# Side-chain swaps in a nanobody against a Streptomyces STAS domain protein

The nanobody covers a largely helical patch on a STAS domain-containing protein from Streptomyces. Leucines and alanines make up the middle of this surface, a glutamate and an arginine sit toward one end, and proline-containing loops lie alongside. All structures and effects described here come from computation, and none has been measured by experiment.

Target sequence: METTEPHVLRLPPSVGPADLPRLRTELTALMGRAGPGLPLVCDAADLARPTLAAVDALARLRLTAGRHGRTLVVSGAPPELRALLALTGLTALLGGPPPDTGPTP

Starting nanobody: QVQLQESGGGLVQAGGSLRLSCAASGFTFSEGSYGWYRQAPGKEREFVAAILWSGSTFYADSVKGRFTISRDNAKNTVYLQMNSLKPEDTAVYYCAAYDEVGGIDTLYWGQGTQVTVSS

Residues are numbered sequentially along each chain, without an antibody numbering scheme.

In the starting model, the binder's CDR2 gathers Leu52, Trp53 and Ser54 around target Glu80, while its Phe58 rests against target Leu52 and Leu84. In CDR3, Tyr98 lies across target Ala83, Ala86 and Leu87, and Asp105 pairs with target Arg82. Framework residues Tyr37 and Phe47 both reach target Thr88. Each variant is built from and compared with the working design, meaning the best design so far.

## The helical face and its acidic end

The variant combining serine 54 to lysine with tyrosine 98 to methionine is a drop, predicted to bind far worse. It has no reliable pose, so only the old contacts can be read: binder Ser54 hydrogen-bonds to target Glu80, and binder Tyr98 covers the nonpolar face of the helix. Either swap could be responsible.

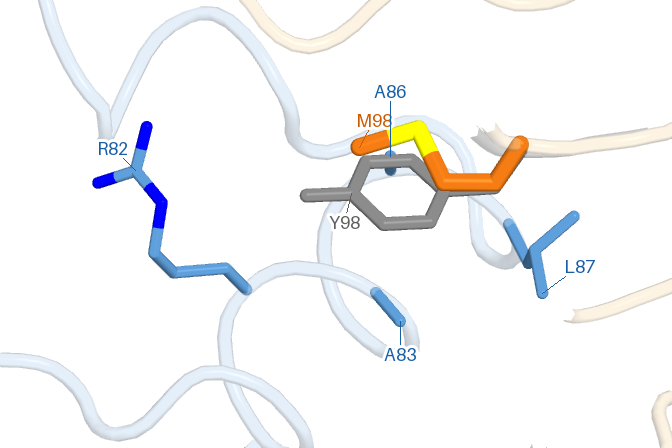
Tyrosine 98 to methionine, with the old side chain in gray, the new one in orange, and target Arg82, Ala83, Ala86 and Leu87 in blue. In every panel, a dashed line is a polar contact in that particular model; the text goes by what most predictions agree on, which may be fewer bonds.

Tyrosine 98 to glutamate appears to impair predicted binding severely. The model again fails to place the binder with confidence. A likely reason is that a charged carboxylate, which is costly to remove from water, replaces a broad ring over target Ala83, Ala86 and Leu87.

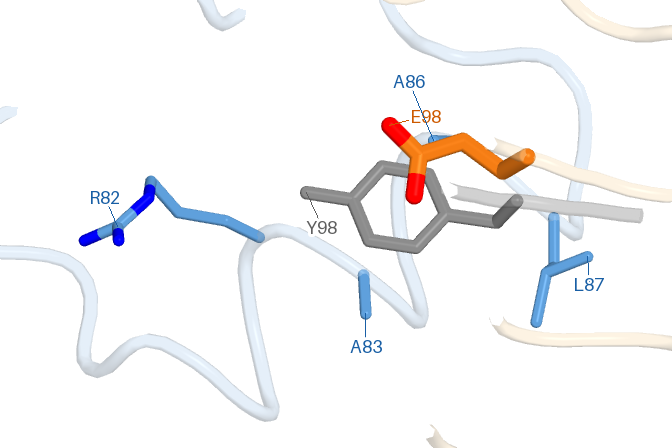
Tyrosine 98 to glutamate, beside target Arg82, Ala83, Ala86 and Leu87.

In models of the complex, the serine 33 to valine variant binds far less favorably than the working design. This CDR1 serine only grazes target Ala83 and Leu87, yet valine leaves no dependable pose. The site may need a small or polar residue despite its nonpolar neighbors.

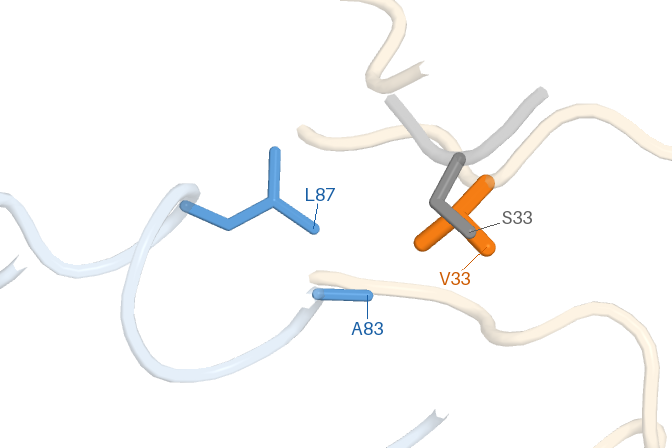
Serine 33 to valine, near target Ala83 and Leu87.

The tryptophan 53 to asparagine variant brings no real gain or loss in predicted binding. Binder Trp53 leans against target Glu80, which the shorter asparagine hardly reaches. That ring contact seems to contribute little in this setting, and the working design keeps tryptophan.

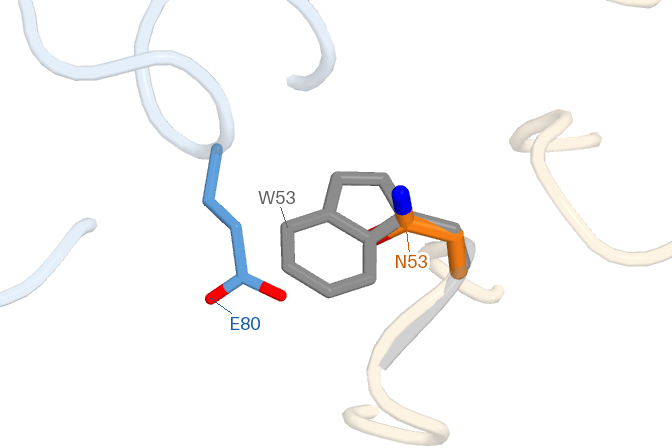
Tryptophan 53 to asparagine, next to target Glu80.

Tryptophan 53 to lysine, together with aspartate 105 to lysine, appears to weaken modelled binding. Binder Lys53 finds no lasting partner. Position 105 gives up its salt bridge to target Arg82 and its contact with target Leu94. The pose shifts, with binder Lys105 hydrogen-bonding to the backbone of target Pro50 and binder Phe47 meeting target Leu87. Reversing a charge beside an arginine is a plausible cause, although the two swaps are not separated.

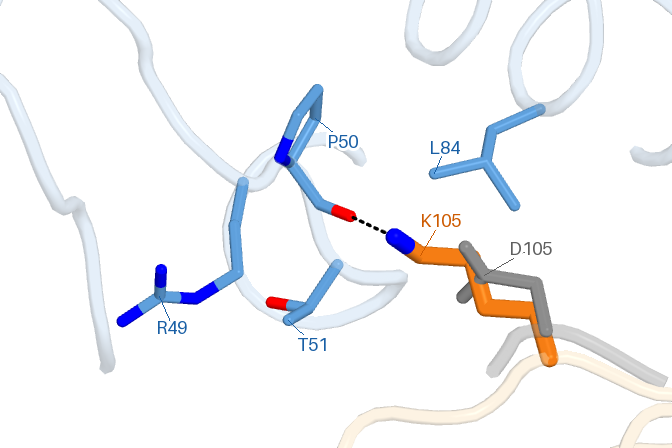
Aspartate 105 to lysine, with the old binder laid onto the new pose, near target Arg49, Pro50, Thr51 and Leu84.

## CDR1 and CDR2 along the helix

In the computed complex, the variant with tyrosine 34 to phenylalanine and serine 54 to threonine binds more favorably than the working design. Either ring at binder position 34 just brushes target Leu87, and binder Thr54 keeps the hydrogen bond and close contact that serine has with target Glu80. One swap removes a hydroxyl and the other adds a methyl group, but the contacts do not explain the gain. Both swaps enter the working design.

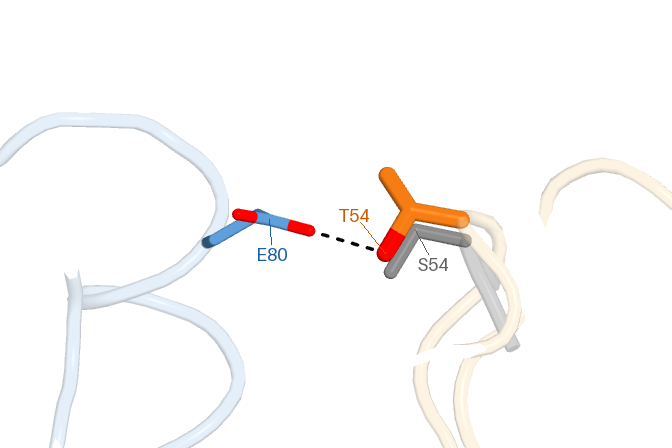
Serine 54 to threonine, beside target Glu80.

The serine 33 to phenylalanine variant is a drop, with far worse predicted binding. The light contact of binder Ser33 with target Ala83 and Leu87 gives way to a complex with no trustworthy pose. As with valine, there may be too little room for a larger side chain.

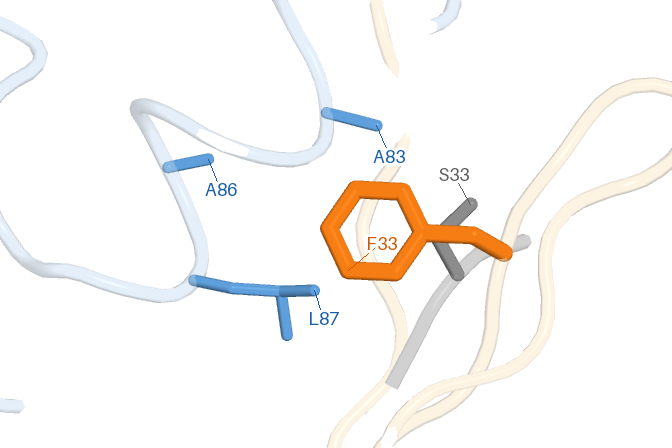
Serine 33 to phenylalanine, facing target Ala83, Ala86 and Leu87.

Leucine 52 to isoleucine, in the binder's CDR2, appears to impair predicted binding. Isoleucine keeps the contact with target Glu80 and also reaches target Ala83, so lost contact is not the explanation. Branching closer to the backbone may suit this loop less well.

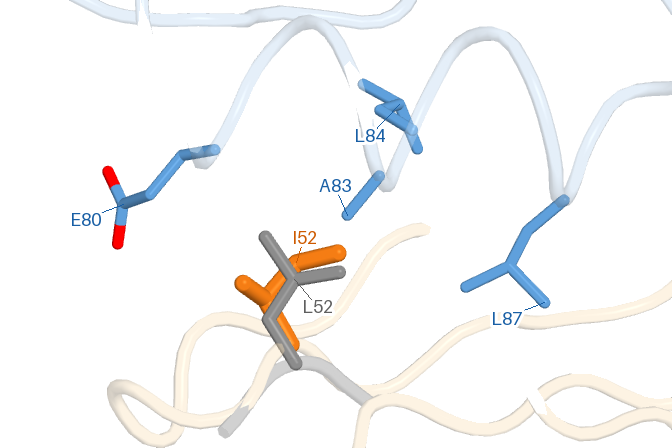
Binder leucine 52 to isoleucine, with target Glu80, Ala83, Leu84 and Leu87.

Modelled with the target, the serine 56 to asparagine variant binds about as favorably as the working design. Binder Ser56 scarcely reaches target Glu80, whereas asparagine hydrogen-bonds to it. The new bond may only repay the cost of displacing water from both groups. Serine stays.

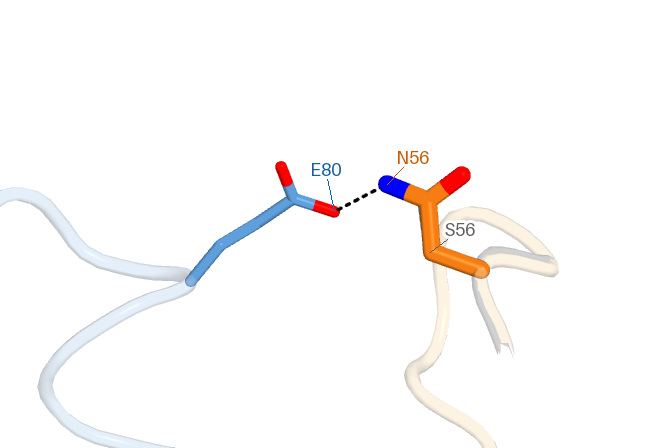
Serine 56 to asparagine, near target Glu80.

## The nonpolar middle and the base of CDR3

The phenylalanine 58 to isoleucine variant is a drop, expected to bind far worse. Binder Phe58 lies against target Leu52 and Leu84, and with isoleucine no convincing pose emerges. Both side chains are hydrophobic, so the ring's reach and flat shape probably matter.

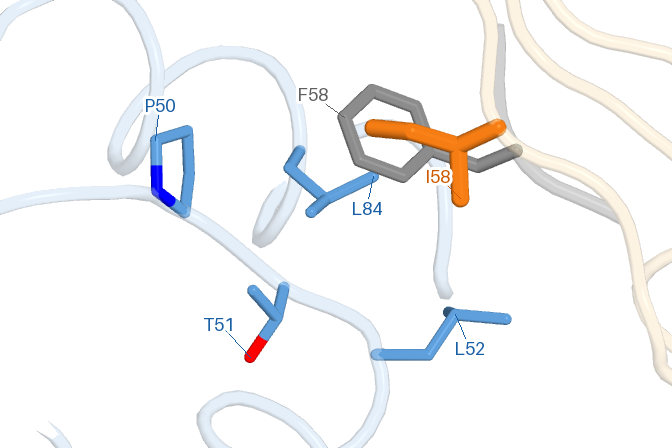
Phenylalanine 58 to isoleucine, with target Pro50, Thr51, Leu52 and Leu84.

Serine 56 to tyrosine, paired with tyrosine 98 to methionine, appears to reduce computed binding sharply. The swaps put a large ring near target Glu80 and remove the one covering target Ala83, Ala86 and Leu87, and the binder's placement becomes uncertain. Both variants containing Met98 fare very badly, which casts suspicion on that swap, though neither tests it alone.

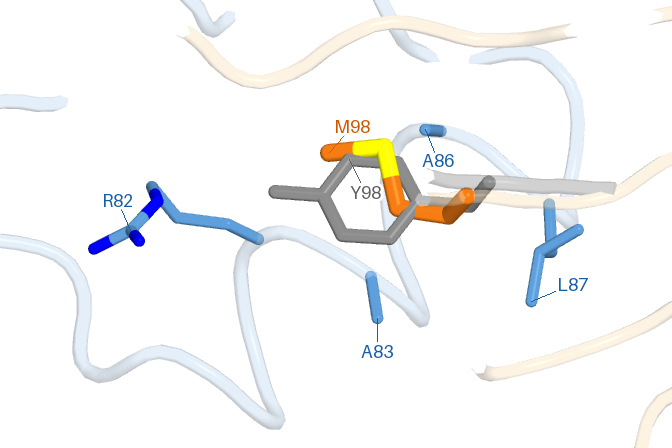
Tyrosine 98 to methionine, opposite target Arg82, Ala83, Ala86 and Leu87.

In models of the complex, the alanine 97 to valine variant binds more favorably than the working design. Binder Ala97 skims target Leu87, and valine has no persistent contact with the target at all. Elsewhere, binder Ser56 gains a hydrogen bond to target Glu80, while binder Tyr37 loses its contact with target Thr88 and its hydrogen bonds to the target backbone at Thr88 and Gly89. The benefit is presumably indirect, perhaps through better filling of the nanobody at the base of CDR3. Val97 joins Phe34 and Thr54 in the working design.

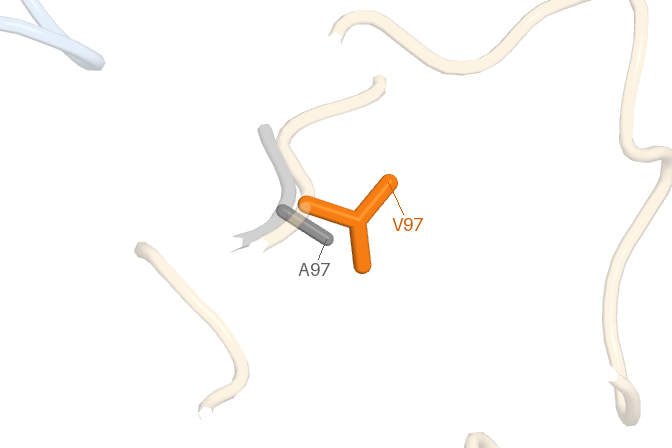
Alanine 97 to valine, with no target residue close enough to be drawn.

## CDR1 opposite target Leu87

The phenylalanine 34 to tyrosine variant is a drop, predicted to bind worse. Restoring the hydroxyl leaves the faint contact with target Leu87 as it is. Target Arg82 changes salt-bridge partner from binder Glu100 to Asp105, binder Tyr37 regains its bond to the backbone of target Thr88, and binder Ala50 meets target Leu87. This isolated reversal supports phenylalanine at position 34, possibly for its influence on how neighboring loops settle.

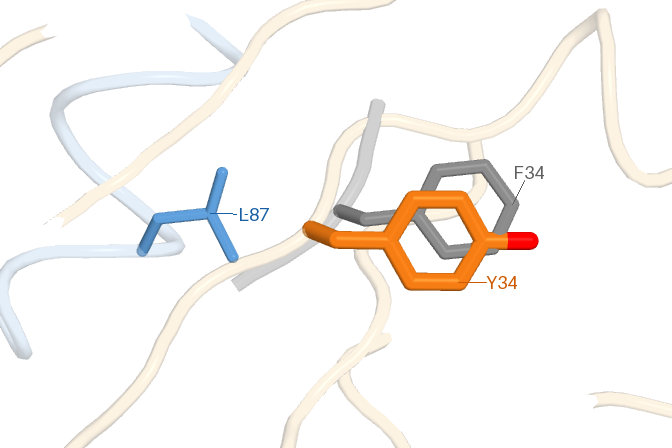
Phenylalanine 34 to tyrosine, near target Leu87.

Serine 33 to histidine appears to impair predicted binding greatly. Histidine presses against target Ala83 more fully than serine does, but binder Trp53 loses contact with target Pro79 and Glu80, and binder Ser56 loses its hydrogen bond to that glutamate. Extra bulk here may hold CDR2 away from the helix, a reading that also fits valine and phenylalanine.

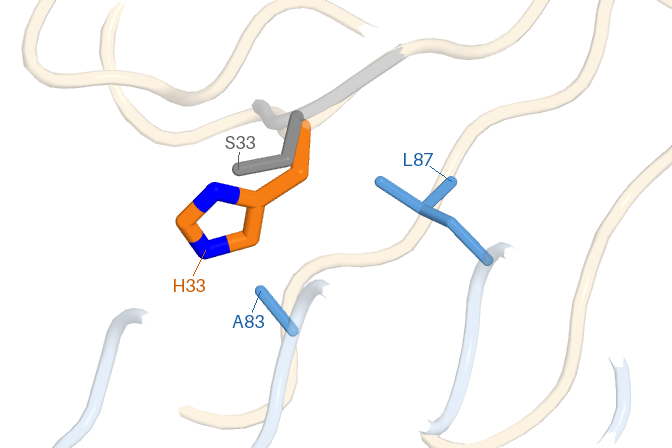
Serine 33 to histidine, beside target Ala83 and Leu87.

In the computed complex, the phenylalanine 34 to aspartate variant binds far less favorably than the working design. Direct contact with target Leu87 remains marginal. Binder Leu107 comes off target Leu87, binder Ser56 loses its bond to target Glu80, and binder Asp105 replaces Glu100 as the partner of target Arg82. Contacts gained from binder Tyr37 to target Thr88 and from binder Asp105 to target Leu94 do not compensate. Together with the tyrosine result, this suggests that position 34 favors a nonpolar side chain.

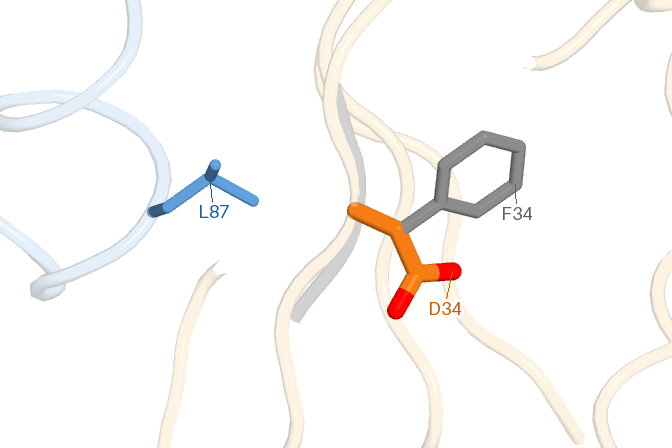
Phenylalanine 34 to aspartate, near target Leu87.

## CDR2 between target Pro50 and Glu80

The phenylalanine 58 to leucine variant is a drop, with much weaker predicted binding. Leucine still touches target Leu52 and Leu84, but trades target Pro50 for Thr88. Binder Phe47 leaves target Leu52, and binder Ser56 loses its bond to target Glu80. Binder Ala50, Leu52 and Asp105 gain contacts with target Leu87, Leu84 and Arg82, respectively, without making up the loss. Since isoleucine also falls far short, the aromatic ring seems to be what suits this site.

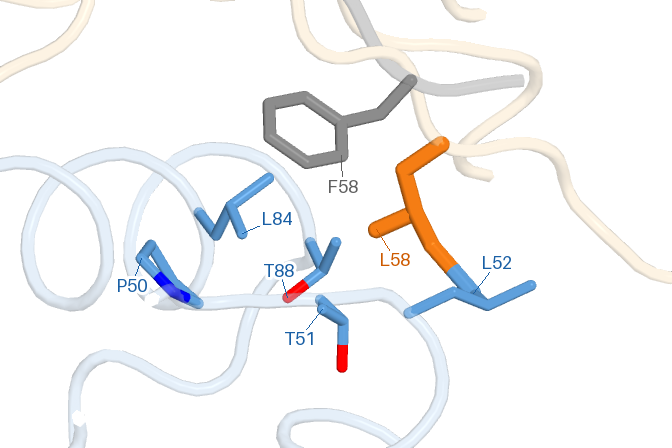
Phenylalanine 58 to leucine, with target Pro50, Thr51, Leu52, Leu84 and Thr88.

Threonine 54 to serine appears to have essentially no effect on modelled binding. Both residues sit against target Glu80 and hydrogen-bond to it, so the methyl group looks dispensable. This points to Phe34 as the likelier source of the earlier paired gain. Thr54 remains in the working design.

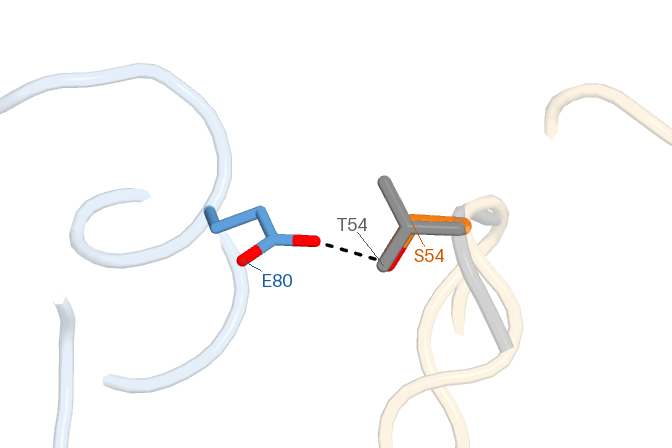
Threonine 54 to serine, beside target Glu80.

Modelled with the target, the serine 56 to arginine variant binds more favorably than the working design. Serine's hydrogen bond to target Glu80 becomes a salt bridge, and the longer side chain also hydrogen-bonds to the backbone of target Pro50 and lies against target Arg49. These gains seem to outweigh both the like charge of that nearby arginine and the loss of contact between binder Phe58 and target Pro50. Arg56 is carried forward.

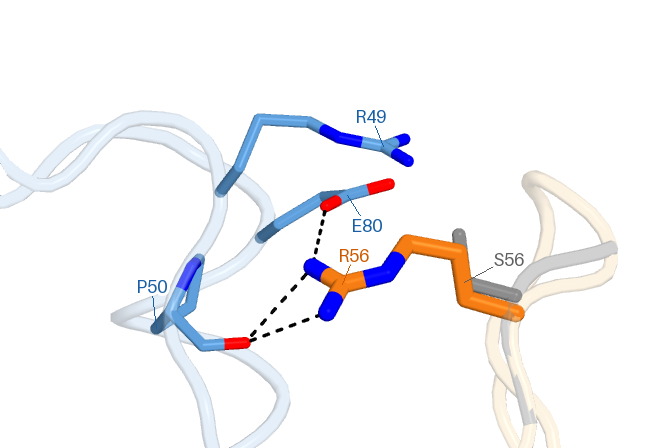
Serine 56 to arginine, with target Arg49, Pro50 and Glu80.

## The interface as a whole

The best design overall carries tyrosine 34 to phenylalanine, serine 54 to threonine, serine 56 to arginine and alanine 97 to valine. It is predicted to bind far better than the starting nanobody, and its interface is modelled with confidence.

Final nanobody: QVQLQESGGGLVQAGGSLRLSCAASGFTFSEGSFGWYRQAPGKEREFVAAILWTGRTFYADSVKGRFTISRDNAKNTVYLQMNSLKPEDTAVYYCAVYDEVGGIDTLYWGQGTQVTVSS

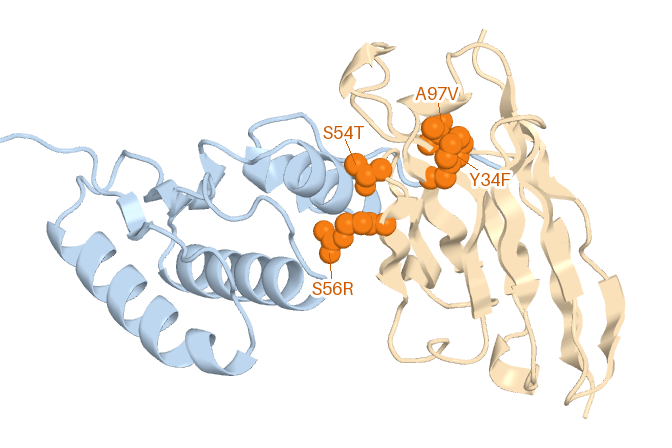
The whole final complex, with the target in pale blue, the binder in pale orange, and the side chains that differ from the start as orange spheres.

Over the target's nonpolar middle, the predictions favor aromatic rings: binder Phe58 against target Leu52 and Leu84, and binder Tyr98 across target Ala83 and Ala86. Binder Tyr37, Phe47 and Leu107 complete the cover around target Leu87 and Thr88, though no variant tests them.

At the charged end, the models favor complementary partners. Target Glu80 is met by binder Leu52, a small hydroxyl-bearing residue at position 54 and arginine at position 56, while position 53 accepts tryptophan or asparagine. Target Arg82 pairs with an acidic CDR3 residue, Glu100 in the final design. Among binder positions with little direct contact, the predictions prefer a small serine at 33, phenylalanine at 34 and valine at 97.

The predictions argue against added bulk at binder position 33, polarity at 34, isoleucine at 52, aliphatic replacements at 58 and negative charge at 98. Methionine at 98 and lysine at 105 are also suspect, although both are seen only in paired swaps. A new contact is a poor guide by itself, since several variants gain one and are still predicted to bind no better, or worse.